Nanobody variants against UPF0147 protein QT00_C0002G0402

Target, UPF0147 protein QT00_C0002G0402: MCMQLVNNMEMDEINRLLDEINEDRTVPRNIRNLVQEAKNNLNGKQELPVRINSAISILDEVSNDSNIPIYSRTQIWNIVSMLEVMNERAKV

Starting nanobody, numbered sequentially: EVQLVESGGGLVQAGGSLRLSCAASGSIFGILVMGWYRQAPGKQRVVVASISEEGVIWYSNSVKGRFTISRDNAKNTVYLQMNSLKPEDTAVYYCWLRIKGRGNYWGQGTQVTVSS

All structures and outcomes here are computed predictions, not laboratory measurements.

1. What happens with isoleucine in place of CDR3's Arg98, which touches target Trp77, hydrogen-bonds to Ser81 and forms a salt bridge with Glu84? Result: The mutation is predicted to be very damaging. No reliable binding pose emerges, probably because isoleucine can make neither polar interaction.

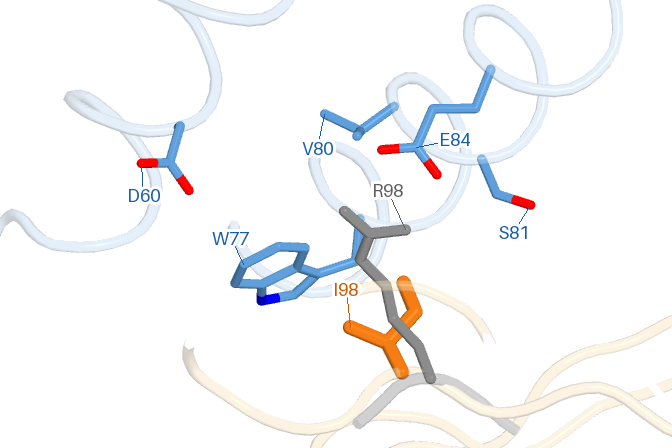
Isoleucine (orange) in place of Arg98 (gray), with target Trp77, Ser81 and Glu84 (blue). The close-ups each come from a single predicted structure, whose polar contacts are dashed; the text counts only contacts that most of the models share.

2. How does tyrosine fare in place of CDR2's Trp58, which rests against target Leu17 and Tyr71 and hydrogen-bonds to the latter? Result: This variant is expected to be a stronger binder and becomes the best design so far. Tyr58 keeps Leu17 and hydrogen-bonds to target Glu13, a plausible benefit of its hydroxyl. The pose also shifts, rearranging framework contacts, so the gain may not be purely local.

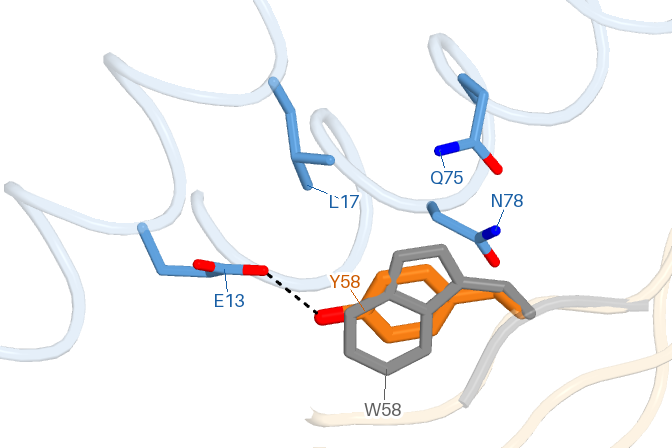
Tyrosine in place of Trp58 near target Glu13 and Leu17, with the old binder overlaid on the new pose.

3. What about phenylalanine in place of CDR2's Ser50, which hydrogen-bonds to target Asn78? Result: The change is computed to be highly unfavorable, with no dependable pose. The ring cannot make that bond and probably crowds the site.

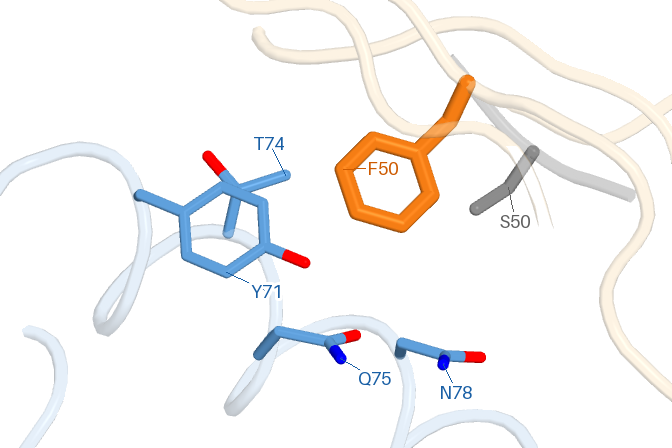
Phenylalanine in place of Ser50, with target Thr74, Gln75 and Asn78.

4. What follows from serine in place of CDR1's Val33, which only grazes target Trp77 and Asn78? Result: A much weaker binder is expected. Ser33 makes no lasting target contact, and binder Arg98 trades its Ser81 bond for a salt bridge with target Asp60. Valine may support neighboring loops, since its light contacts hardly explain the loss.

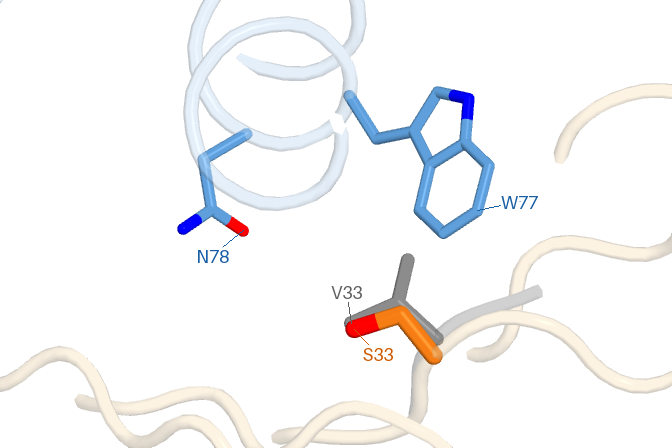
Serine in place of Val33, with target Trp77 and Asn78.

5. What does tyrosine do in place of CDR2's Glu54, which lies against target Ile70? Result: It is predicted to be advantageous and joins Tyr58 in the best design so far. The ring reaches target Ile70, Arg73 and Trp77, likely covering their nonpolar surfaces better than glutamate. Nearby, binder Ser52 gains a hydrogen bond to target Thr74, and binder Glu53 meets Trp77.

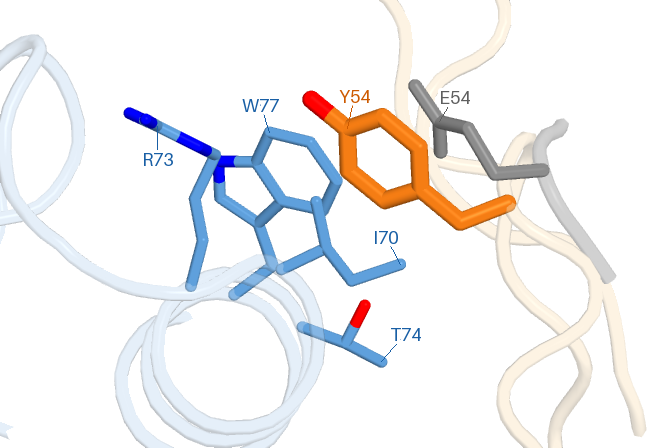
Tyrosine in place of Glu54, with target Ile70, Arg73 and Trp77.

6. How does arginine do in place of CDR1's Leu32, which leans on target Trp77? Result: The mutation is predicted to be harmless but brings no clear gain, and is not kept. Arg32 still touches Trp77, its hydrocarbon stem presumably standing in for leucine.

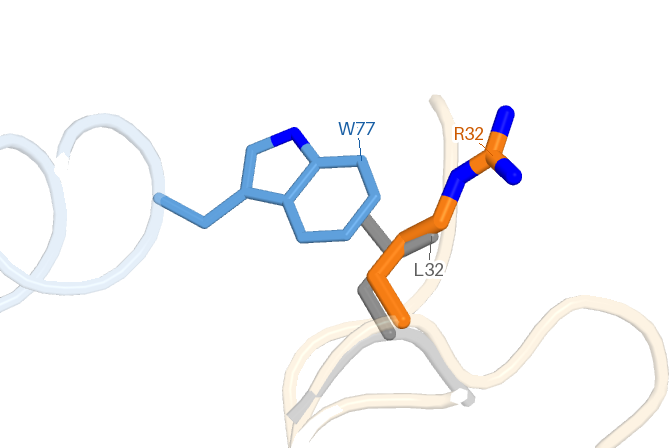
Arginine in place of Leu32, beside target Trp77.

7. What if arginine in place of Leu32, beside target Trp77, comes with arginine in place of CDR3's Gly103, which has no stable target contact? Result: The pair is predicted to be tolerated, leaving the best design so far unchanged. Arg32 adds a hydrogen bond to target Asn64, while Arg103 just brushes Glu84. Target Ser81 gains bonds from binder Tyr37, Trp96 and Asn104 but loses Arg98's, so the changes may offset each other.

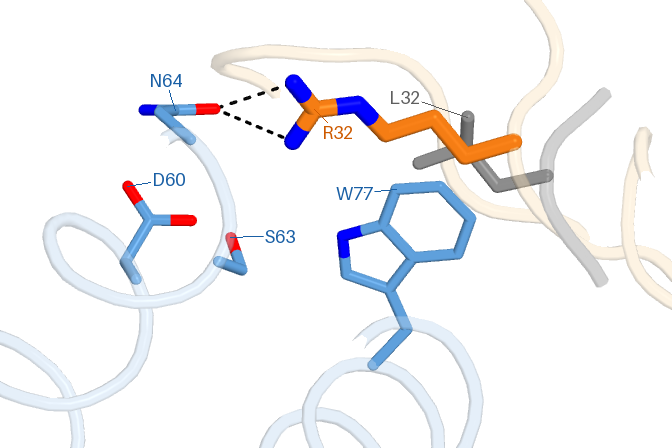
Arginine in place of Leu32, with target Asn64 and Trp77.

8. Tyr58 bonds to target Glu13 and touches Leu17, while Gly103 has no steady partner. What comes of tryptophan in place of Tyr58 with arginine in place of Gly103? Result: Together they are computed to be strongly unfavorable. Trp58 only skims target Tyr71, Gln75 and Asn78, and Arg103 finds no lasting contact. Losing tyrosine's contacts would fit variant 2, though neither mutation is isolated here.

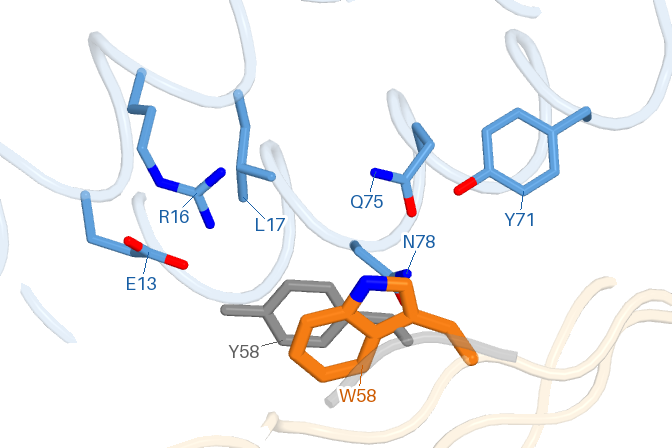
Tryptophan in place of Tyr58, with target Glu13, Leu17 and Tyr71.

9. What about asparagine in place of Ser50, the hydrogen-bond partner of target Asn78? Result: This variant is expected to be a weaker binder. Asn50 keeps the bond, although binder Arg98 loses its own to target Ser81. Taken with phenylalanine's result, this suggests that position 50 needs smallness as well as polarity.

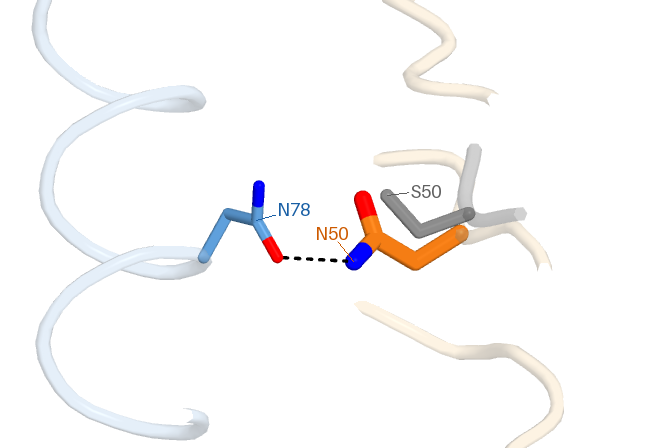
Asparagine in place of Ser50, beside target Asn78.

10. How does valine fare in place of CDR3's Asn104, which hydrogen-bonds to target Ser81 and Glu84? Result: It is predicted to be very harmful. Val104 makes only glancing contact with either, and binder Glu53 and Tyr54 lose contacts too. A nonpolar side chain seems ill suited to this polar patch.

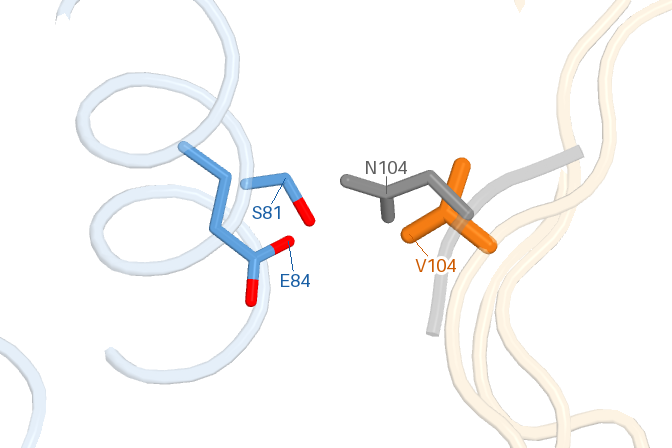
Valine in place of Asn104, with target Ser81 and Glu84.

11. What happens with phenylalanine in place of Leu32, against target Trp77? Result: The prediction is for a far weaker binder. Phe32 scarcely reaches Trp77, binder Glu53 and Tyr54 lose that residue, and Tyr54 also leaves target Arg73. A rigid ring may fit poorly where flexible leucine and arginine can adjust.

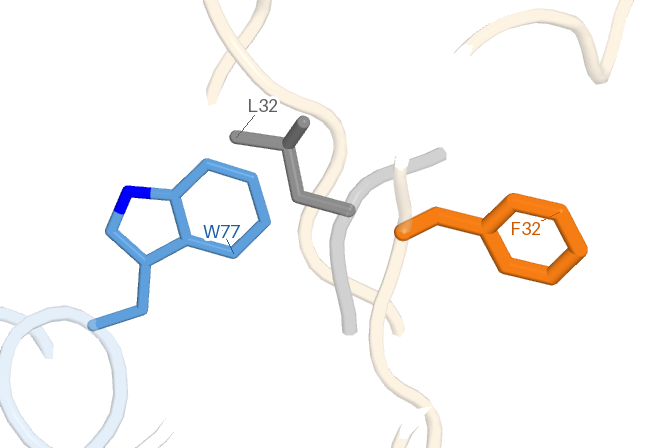
Phenylalanine in place of Leu32, beside target Trp77.

12. What does glycine do in place of Arg98, the partner of target Ser81 and Glu84? Result: It is computed to be severely unfavorable, and no credible pose is found. Removing the side chain eliminates both its hydrogen bond and its salt bridge, the likely cause.

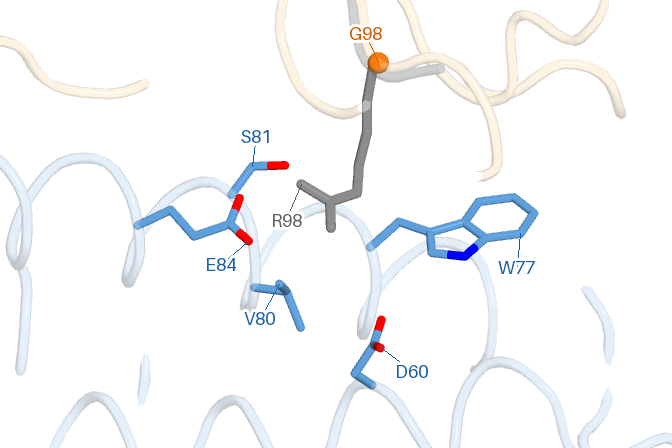
Glycine in place of Arg98, overlaid on the earlier pose, with target Ser81 and Glu84.

13. What about asparagine in place of CDR2's Ser52, which hydrogen-bonds to target Thr74 and sits against Thr74 and Trp77? Result: The mutation is predicted to be highly damaging. The complex has no trustworthy pose, suggesting that even a polar replacement can be too large here.

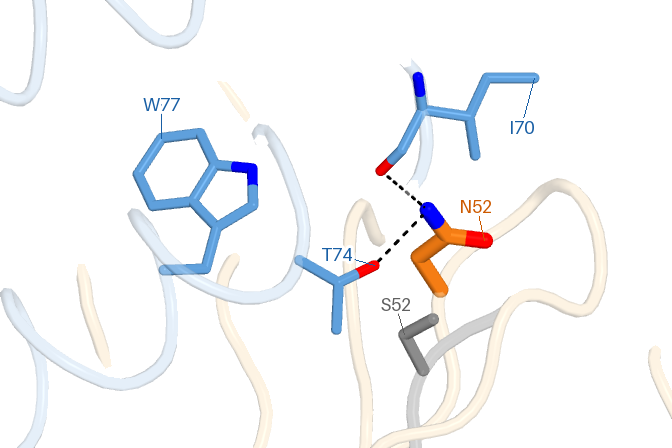
Asparagine in place of Ser52, with target Thr74 and Trp77.

14. Tyr54 covers target Ile70, Arg73 and Trp77, and Asn104 bonds to Ser81 and Glu84. What follows from glutamate in place of Tyr54 with serine in place of Asn104? Result: A much weaker binder is expected. Glu54 retains only Ile70, whereas Ser104 preserves both bonds. That points toward the missing ring, although framework contacts also change and serine is never tried alone.

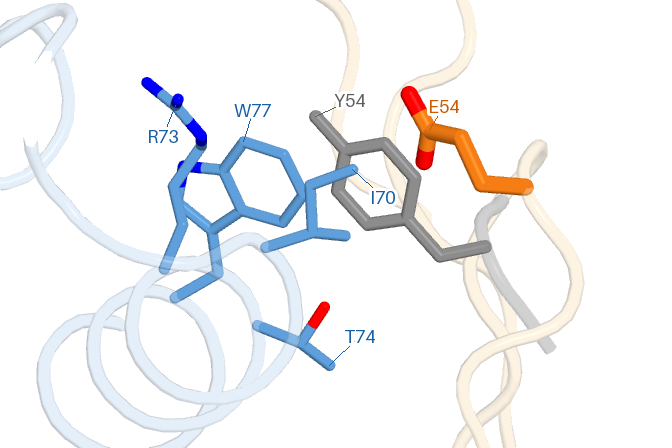
Glutamate in place of Tyr54, with target Ile70, Arg73 and Trp77.

15. Leu32 touches target Trp77, and CDR3's Trp96 touches target Ser81. What comes of arginine in place of Leu32 with threonine in place of Trp96? Result: The pair is predicted to be helpful, and both mutations enter the best design so far. Arg32 keeps Trp77 and hydrogen-bonds to target Asn64, Thr96 has no persistent target contact, and binder Asn104 loses its Glu84 bond. Since Arg32 alone changed little, the gain probably needs Thr96, alone or in combination, but the contacts do not show why.

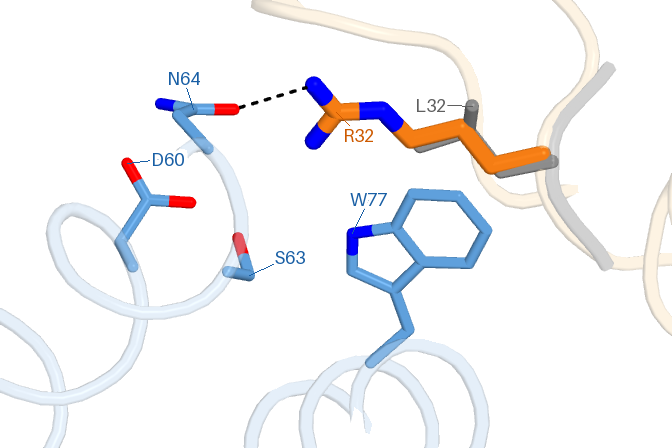
Arginine in place of Leu32, with target Asp60, Asn64 and Trp77.

16. How does serine do in place of Arg98, which now touches target Val80 besides bonding to Ser81 and Glu84? Result: The change is predicted to be very harmful. Ser98 barely reaches Ser81, and a new salt bridge from binder Arg32 to target Asp60 does not compensate. Polarity without arginine's length and charge appears insufficient.

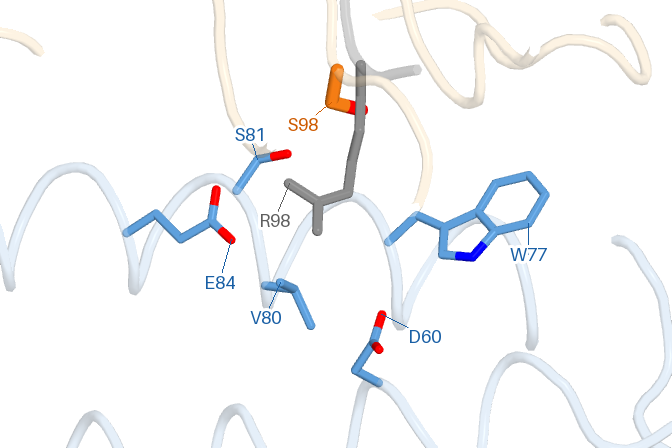
Serine in place of Arg98, with target Val80, Ser81 and Glu84.

17. What happens with valine in place of Ser52, which nestles against target Thr74 and hydrogen-bonds to it? Result: This is computed to be strongly unfavorable, with no reliable pose. Valine lacks the hydroxyl and, like asparagine, probably takes up too much room.

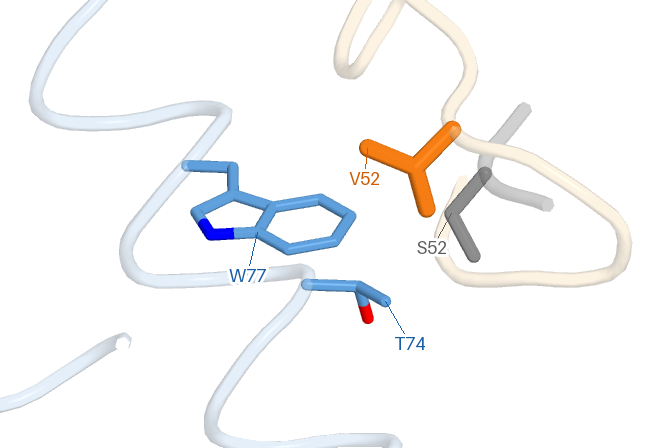
Valine in place of Ser52, with target Thr74 and Trp77.

18. What about phenylalanine in place of Arg32, which bonds to target Asn64 and lies along Trp77? Result: The variant is expected to be a far weaker binder and has no convincing pose. The Asn64 bond becomes impossible, but leucine managed without it, so ring shape is the likelier problem.

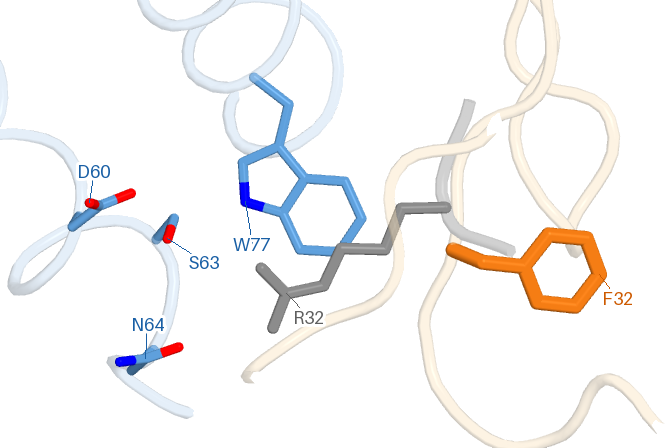
Phenylalanine in place of Arg32, with target Asn64 and Trp77.

19. Tyr58 engages target Glu13 and Leu17, and Arg98 engages Val80, Ser81 and Glu84. What follows from aspartate in place of Tyr58 with proline in place of Arg98? Result: The combination is predicted to be severely damaging, leaving no dependable pose. Aspartate might repel Glu13, and proline cannot form the salt bridge, but their effects cannot be separated.

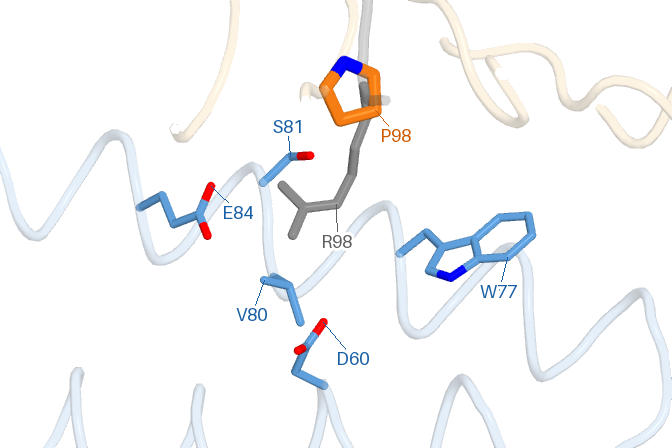
Proline in place of Arg98, overlaid on the earlier pose, with target Val80, Ser81 and Glu84.

The best design overall is variant 15, carrying Arg32, Tyr54, Tyr58 and Thr96. It has a confidently modelled interface and is expected to be a much stronger binder than the starting nanobody.

Final sequence: EVQLVESGGGLVQAGGSLRLSCAASGSIFGIRVMGWYRQAPGKQRVVVASISEYGVIYYSNSVKGRFTISRDNAKNTVYLQMNSLKPEDTAVYYCTLRIKGRGNYWGQGTQVTVSS

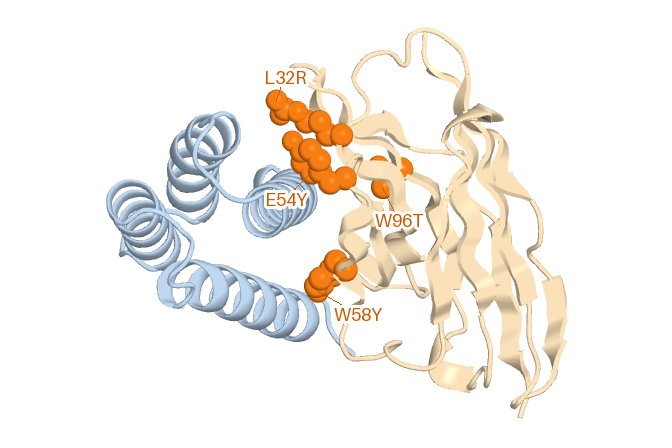
The final complex, with the target pale blue, the binder pale orange and side chains that differ from the start as orange spheres.

The predictions favor a binder that follows the target helix from Ile70 to Val85, with arginine at binder position 98 pairing with target Glu84 and a polar side chain at 104 facing Ser81. They favor tyrosine at 54 over target Ile70, Arg73 and Trp77, and tyrosine at 58 beside target Glu13 and Leu17. Small serines at 50 and 52 suit target Asn78 and Thr74. Next to target Trp77, the preference is for valine at 33 and flexible leucine or arginine at 32, with arginine doing best alongside threonine at 96. The changes to avoid, by these predictions, are replacing Arg98, enlarging either serine, giving up either tyrosine, and placing phenylalanine at 32, serine at 33 or valine at 104.